# An antibody Fv against a Thermoplasma phosphatase

The surface this binder covers is a largely helical patch, bordered by loops and part of a strand, where charged, polar and hydrophobic side chains lie close together. It belongs to the probable D-glycero-D-manno-heptose-1,7-bisphosphate 7-phosphatase of Thermoplasma volcanium.

Target sequence: MKTLFIDRDGTINKDCPYCHNPSDLFIYPDAVDLLQRYQDDGFRIIIVTNQSGIGRGYFTESQFKEFSDFMNDKLKENGIVISAIYYCPHKPEDSCNCRKPETGLFSEVLEDYKVDIPSSIVVGDRNEIDGEFARRIKLPFRLLRH

Starting Fv: VH: QVQLQESGPGLVKPSETLSLTCTVSGFSITGYALHWVRQAPGKGLEWLGVIYIDRDTKYNTPFTSRLTISVDTSKNQFSLKLSSVTAADTAVYYCARFGSENKGHWGQGTLVTVSS VL: EIVLTQSPDFQSVTPKEKVTITCRASQSVSSSLHWYQQKPDQSPKLLIKHASILASGIPSRFSGSGSGTDFTLTINSLEAEDAATYYCQQSLSSPITFGQGTKLEIK

The two are predicted to dock like this:
């Protein structure tokens, strides 16, 4: 199935460093429109996100999941289904393989889903992170800025 | 905790269908891709195939015409059927869960011997 | 299909020595390479994930390095319990493939 790999903070929702409370959530209307168009074109939507706030101890994995469930429910009110969220919980200094632009999150998705790679795309708000991630996995990149 | 356990006949006749079940506990199979791997006696590990979270499948090329992997969500089980077996299919069969954080969840293995 | 070639196939080793096992991929697997230990009559046990990340509960004498096509598993001070067969496995491309194995025996 063709797949949209999309960043979360700064792309779907307003970037709020280390925010995890549902009251902090603001979803961009143009991100909703983009997601609706890709879903209508037959794409599965998968979020790939760096979440160093977990590794830094600013919020727990459980708090991250609660925020994510709330966001997915808000998107579902607009008819948008998020198939999965893949995240890197590590600090940059942990030197992990999953913090974008490292490709570990893409490899994890490929283990869980049968992806039609030639028909898939990356969307994000940062060329140096999301664009470089796309380049390393050899997928097209679309910049979405607000 | 997470456990996988293979079960099925230990002896299968040539030309028949090898049928195995993996019973899973400690997690729901609906959230994971599930794999079968085998090891012929004294040989290396051979990946057979996967059933993905969305229940699509992929089989290793030599097995595409003979292999079926399926799930039974109500029993938290998944299964392997390998048709038209020969002595070359004699092996220890493993079920496994690979995942982003937990790539080492294997069953204990079950020996299947293909013999007249 | 990505072929993984391990070296050596077999090594007889003395306790407390440093042991190095290599795995070469026929094409880049990025960091999607994993190492397993298998003792006789046991299931494979994960040692190293994503080329260099030590799996939970694995002794720190084990380490992994590399990316792309050339990977190394190192045992810095071999213990007698480390006698086993070692496999590399790539997960970047289907079919998933394993190296042919490296058997370590204690002298």

All structures and outcomes here come from computational prediction, not measurement. Binder residues are labelled VH or VL and numbered sequentially along each chain, not by an antibody scheme; unlabelled residues belong to the target. Each round starts from the best design so far.

## The target helix and the loops around it

Round 1 changes VL serine 30 to threonine, serine 31 to glutamine, histidine 34 to tyrosine and leucine 92 to asparagine. The prediction places this variant below the starting design. In CDR-L1, VL Thr30 keeps a hydrogen bond to Thr103, VL Gln31 adds bonds to Asn97 and Glu102, and VL Tyr34 adds one to Glu111. However, Glu111 loses its salt bridge with VH Lys103, which may outweigh these gains. The set is dropped.

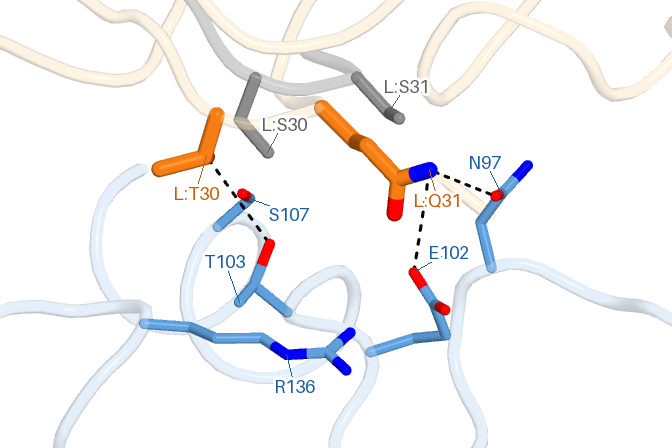
VL serine 31 to glutamine and serine 30 to threonine, with old side chains gray, new ones orange, and target residues including Asn97, Glu102 and Thr103 blue. The close-ups each come from a single predicted structure, whose polar contacts are dashed; the text follows the consensus of the predictions, so the two can differ.

Round 2 combines VH isoleucine 53 to proline, threonine 57 to isoleucine and serine 100 to histidine with VL serine 31 to aspartate. The modelled association deteriorates sharply, and none is kept. No reliable pose emerges. Beforehand, VH Ile53 in CDR-H2 makes a backbone-to-backbone hydrogen bond with Asp112. Proline lacks an amide hydrogen and constrains the backbone, so it is a plausible but unproven culprit.

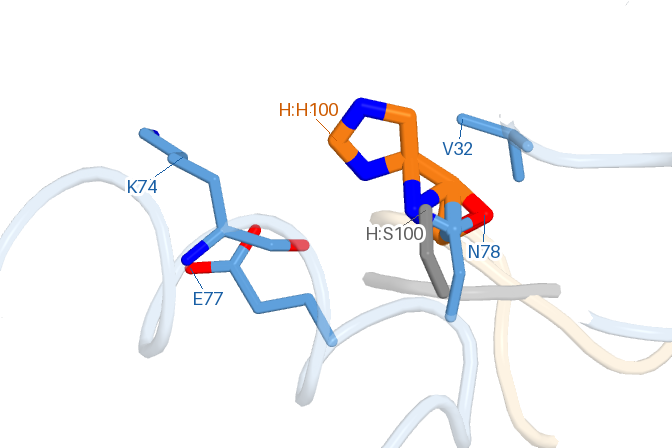
VH serine 100 to histidine near target Lys74, Glu77 and Asn78, with the old binder laid onto the new pose.

Round 3 changes VH phenylalanine 98 to serine and serine 100 to lysine, plus VL isoleucine 53 to valine and leucine 92 to tyrosine. The binder is expected to bind about as tightly, so the starting design stays. In a shifted pose, VH Ser98 hydrogen bonds to Glu111, VH Lys100 to the Tyr87 backbone, and VL Tyr92 to Thr103. The original bonds from VL Ser30, VL Ser32 and VL His50 disappear, suggesting an even trade.

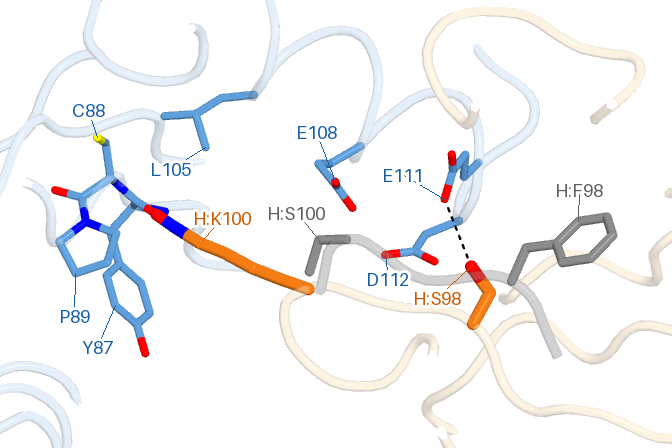
VH serine 100 to lysine and phenylalanine 98 to serine, with target Tyr87, Glu108, Glu111 and Asp112.

Round 4 makes one replacement in CDR-H3, VH serine 100 to histidine. By prediction it probably falls below the starting design, and it is set aside. The ring retains serine's contact with Glu108, reaches Tyr86 and hydrogen bonds to Asp112. Possible costs lie elsewhere: VH Thr57 loses its backbone bond to Lys114, and VH Glu101, although gaining a salt bridge with Lys65, approaches the like-charged Glu61.

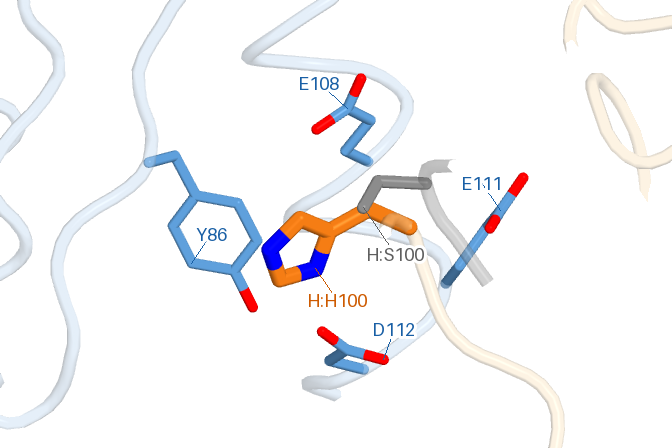
VH serine 100 to histidine among target Tyr86, Glu108, Glu111 and Asp112.

Round 5 changes only VL serine 31 to aspartate, and the predicted association seems to hold. Where serine grazes Asn97, aspartate rests against it and forms a hydrogen bond. Its neighbours VL Ser30 and VL Ser32 lose their bonds to Thr103 and Ser107, perhaps cancelling the benefit. The starting design remains the best so far.

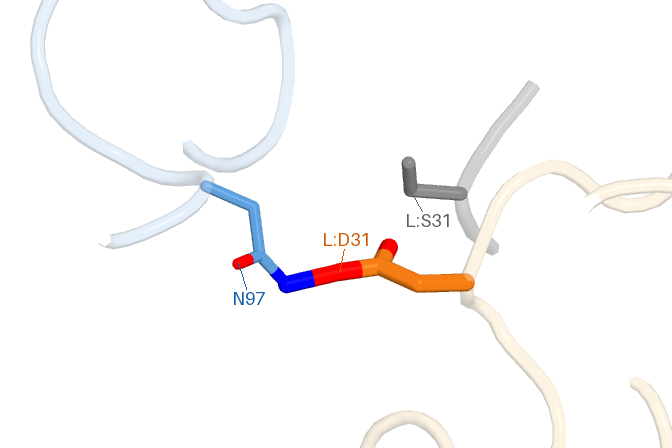
VL serine 31 to aspartate beside target Asn97.

Round 6 joins VH phenylalanine 98 to serine with VL serine 30 to valine, serine 32 to alanine and serine 91 to phenylalanine. The binder is expected to bind more tightly, and all four replacements are carried forward.

The three VL serines give up hydrogen bonds to Thr103, Ser107 and Glu111. Instead, VL Val30 nestles against Thr103 and Ile137, and VL Phe91 in CDR-L3 lies across Ser107, Leu110 and Glu111. Glu111 loses its salt bridge with VH Lys103 but finds other polar partners: VL His34 and, through its backbone, VH Ser98. Exposed hydrogen bonds compete with water, so burying nonpolar surface may be worth more here, although no single replacement can take the credit.

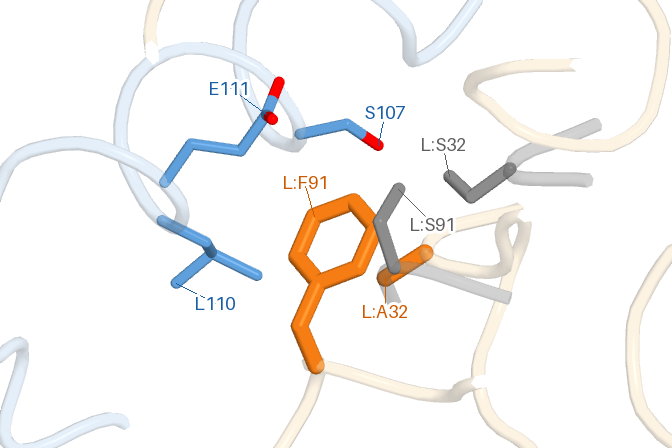
VL serine 91 to phenylalanine and serine 32 to alanine, with target Ser107, Leu110 and Glu111.

Round 7 changes VH isoleucine 53 to valine, along with VL alanine 32 to leucine, histidine 34 to tyrosine and phenylalanine 91 to tyrosine. The computation puts this far below the best design so far, and it is discarded. The binder's placement is too uncertain to read contacts from. All three VL replacements enlarge side chains facing the helix between Ser107 and Glu111, so crowding is one possible cause.

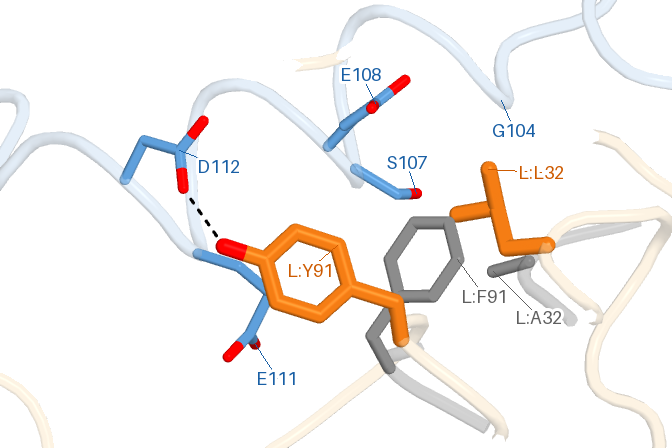
VL phenylalanine 91 to tyrosine and alanine 32 to leucine near target Ser107, Glu108 and Glu111, with the old binder superimposed on the new pose.

## The charged residues facing VH

Round 8 changes VH serine 100 to lysine on its own. The modelled association seems to improve slightly, and the lysine is kept. Serine at this stage only brushes Tyr86, Glu108 and Asp112, whereas lysine forms a salt bridge with Asp112. A flexible, positive side chain may suit this acidic patch better than the shorter, mostly neutral histidine of round 4, though the two are tested in different backgrounds.

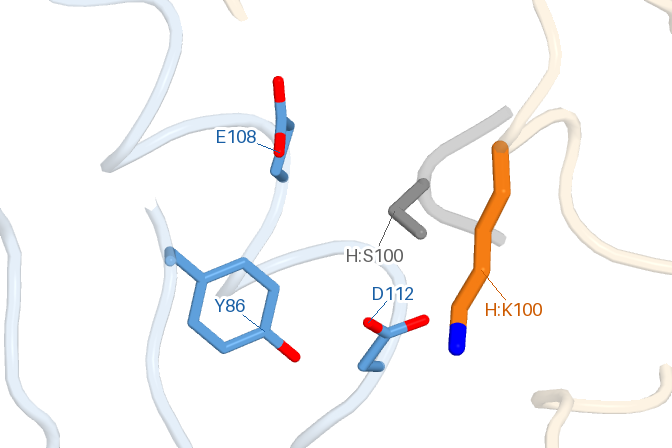
VH serine 100 to lysine, with target Tyr86, Glu108 and Asp112.

Round 9 changes VH aspartate 54 to phenylalanine and glycine 99 to arginine, plus VL serine 31 to threonine and histidine 50 to glutamine. The binder is expected to bind far less tightly, and the set is dropped. VH Phe54 touches Arg44 but cannot pair with its charge, and VH Asp56 switches its salt bridge from Lys114 to Arg44. Glu111 loses its bond to VL His50 while gaining a salt bridge with VH Arg99. These exchanges do not clearly explain so large a fall.

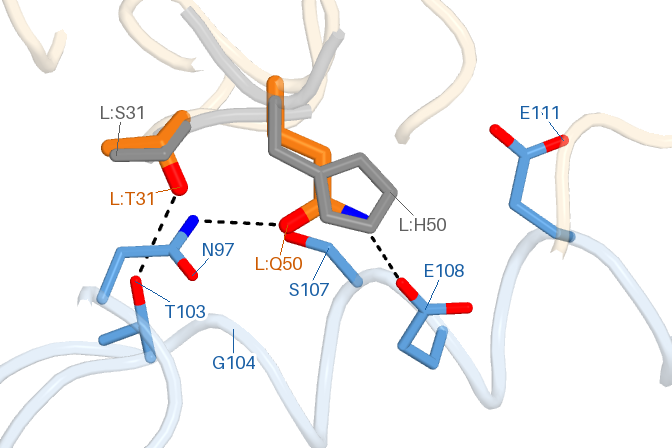
VL histidine 50 to glutamine and serine 31 to threonine, with target Asn97, Thr103, Ser107, Glu108 and Glu111.

Round 10 changes VH aspartate 54 to glutamine, which the prediction places level with the best design so far. A hydrogen bond to Arg44 replaces the salt bridge, and contact with Tyr113 persists. A neutral polar partner therefore appears sufficient for Arg44, but the aspartate stays.

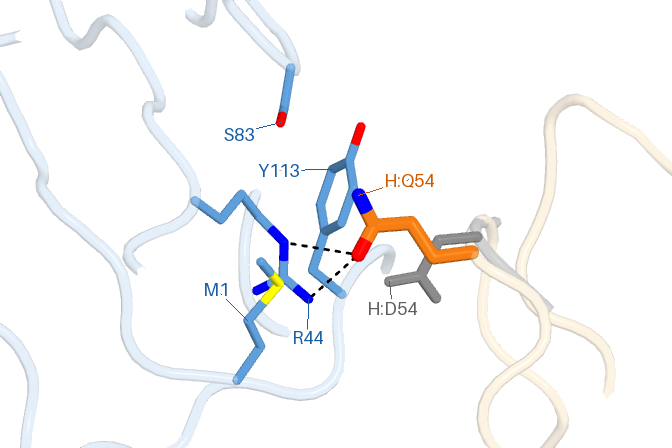
VH aspartate 54 to glutamine near target Arg44, Ser83 and Tyr113.

Round 11 changes VH lysine 58 to aspartate. The predicted association improves, and this becomes the best design so far. The old CDR-H2 lysine makes only glancing contact with Lys114, another positive residue. Aspartate settles against Lys114 and takes over the salt bridge from VH Asp56. Since that bridge merely changes hands, part of the gain may come from removing repulsion.

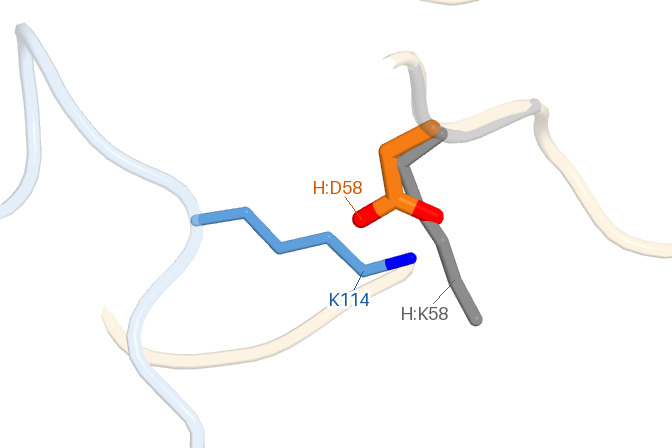
VH lysine 58 to aspartate beside target Lys114.

## The helix face and its rim

Round 12 changes VL phenylalanine 91 to tyrosine alone. The binder is expected to bind less tightly, so phenylalanine stays. Both rings cover Ser107, Leu110 and Glu111, but CDR-H2 loses contacts with Tyr113 and Lys114, including the backbone bond from VH Thr57. Accommodating the extra hydroxyl may nudge the whole Fv, so that a change in one chain is paid for in the other.

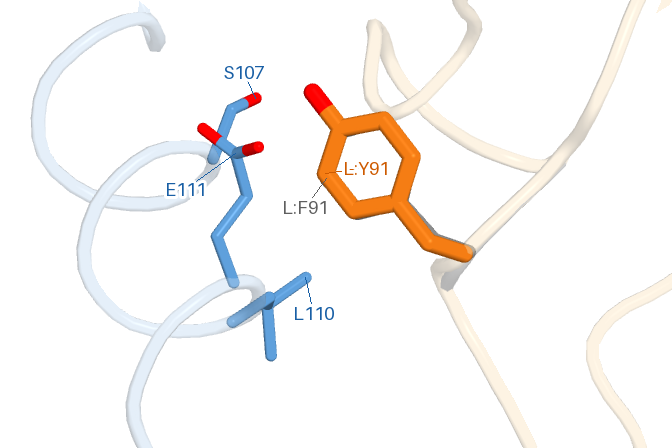
VL phenylalanine 91 to tyrosine against target Ser107, Leu110 and Glu111.

Round 13 combines VH arginine 55 to glycine with VL valine 30 to isoleucine, serine 31 to aspartate and isoleucine 53 to valine. It is computed to be level with the best design so far and is not adopted. VL Ile30 and VL Val53 preserve their predecessors' contacts, and VH position 55 has no lasting contact either way. VL Asp31 adds hydrogen bonds to Thr103 and Ser107, possibly offset by VH Thr57 losing its bond and VH Glu101 nearing Glu108.

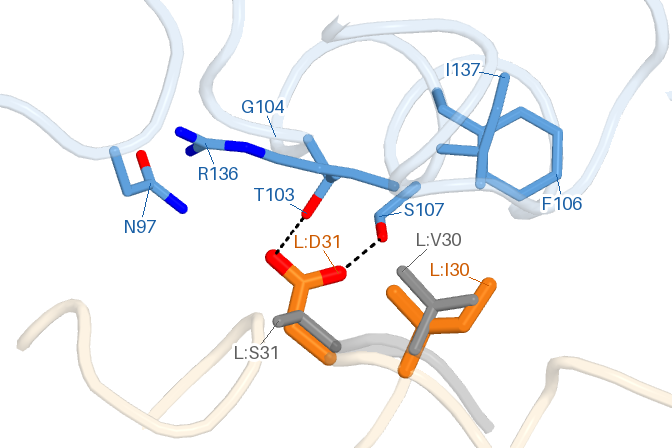
VL valine 30 to isoleucine and serine 31 to aspartate, with target Thr103, Ser107 and Ile137.

Round 14 changes VH glycine 99 to proline, and the modelled association seems to hold. Proline presses against Glu111, which glycine scarcely reaches, while VH Thr57 loses its bond to Lys114. CDR-H3 apparently tolerates the stiffer residue without benefiting, and glycine is retained.

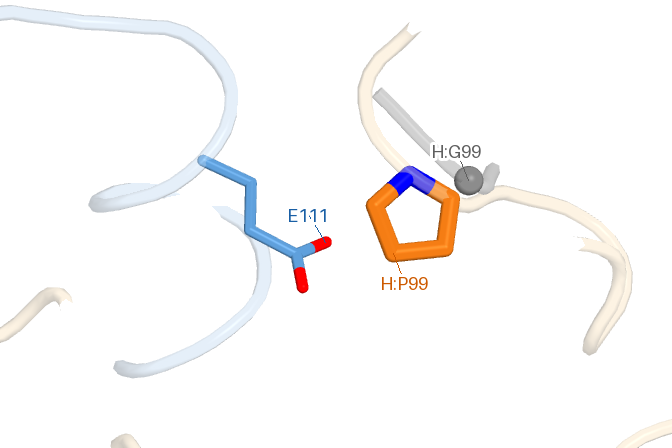
VH glycine 99 to proline next to target Glu111.

Round 15 changes VL valine 30 to leucine, and the binder is expected to bind about as tightly. Leucine keeps Thr103 and Ile137 and extends to Phe106. However, VL Phe91 slips off Leu110 and VH Asp58 loses its salt bridge, so the extra reach seems only to redistribute contacts. Valine stays.

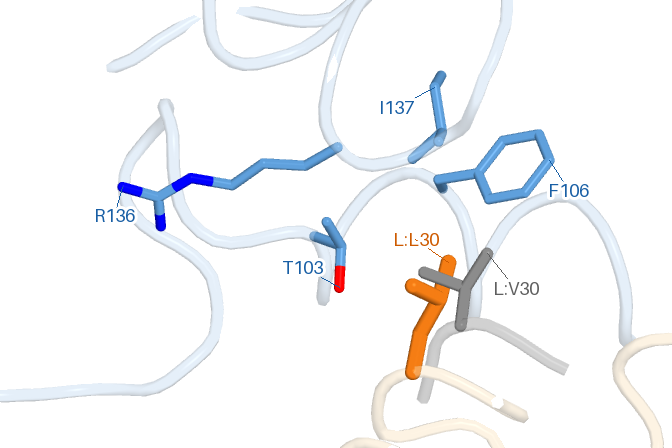
VL valine 30 to leucine among target Thr103, Phe106, Arg136 and Ile137.

Round 16 changes VL serine 52 to tyrosine in CDR-L2. The prediction ranks it alongside the best design so far, and it is not kept. The ring leans on Asn97, which serine only skims, while VH Asp56 loses contact with Lys114. As in round 5, closer contact with Asn97 brings no evident advantage.

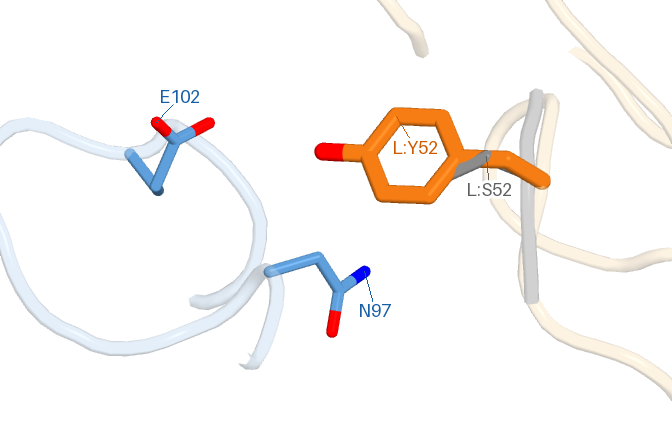
VL serine 52 to tyrosine near target Asn97 and Glu102.

## The interface as a whole

The best design overall is that of round 11, predicted to be far better than the start. It carries VH Asp58, Ser98 and Lys100, together with VL Val30, Ala32 and Phe91.

Final Fv: VH: QVQLQESGPGLVKPSETLSLTCTVSGFSITGYALHWVRQAPGKGLEWLGVIYIDRDTDYNTPFTSRLTISVDTSKNQFSLKLSSVTAADTAVYYCARSGKENKGHWGQGTLVTVSS VL: EIVLTQSPDFQSVTPKEKVTITCRASQSVVSALHWYQQKPDQSPKLLIKHASILASGIPSRFSGSGSGTDFTLTINSLEAEDAATYYCQQFLSSPITFGQGTKLEIK

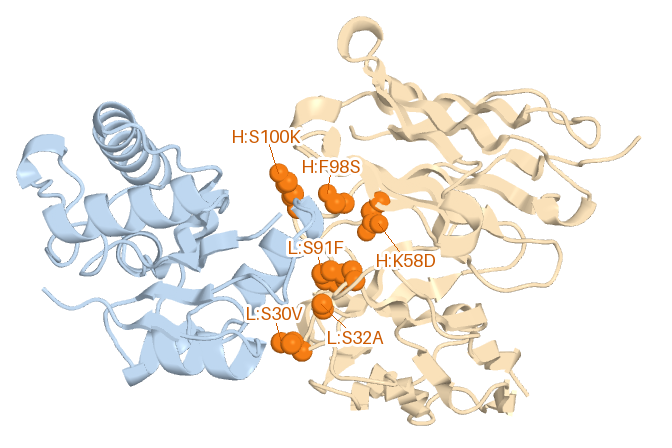
The final complex, with the target pale blue, the binder pale orange, and side chains that differ from the start as orange spheres.

Along the target helix, the predictions favor nonpolar packing with a polar partner for Glu111. That means phenylalanine at VL 91 over Ser107, Leu110 and Glu111, and an aliphatic residue at VL 30 against Thr103 and Ile137, where valine is enough. Small residues at VL 32 and VH 98 belong to the same favored combination, while VL His34 and VL His50 supply hydrogen bonds to Glu111.

On the VH side, they favor complementary charges: aspartate at VH 58 for Lys114 and, more modestly, lysine at VH 100 for Asp112. Either aspartate or glutamine at VH 54 serves Arg44. These contacts surround a close fit to the stretch from Asp112 to Lys114, made by the VH Tyr52 ring and the backbones of VH Ile53 and VH Thr57.

The predictions argue against tyrosine at VL 91, lysine at VH 58 and probably histidine at VH 100. Proline at VH 53, phenylalanine at VH 54 and added bulk at VL 32 or VL 34 are suspect, though seen only alongside other replacements. Extra contacts at the rim, around Asn97, offer little predicted benefit, so the priority is to preserve the helix packing and the CDR-H2 contacts together.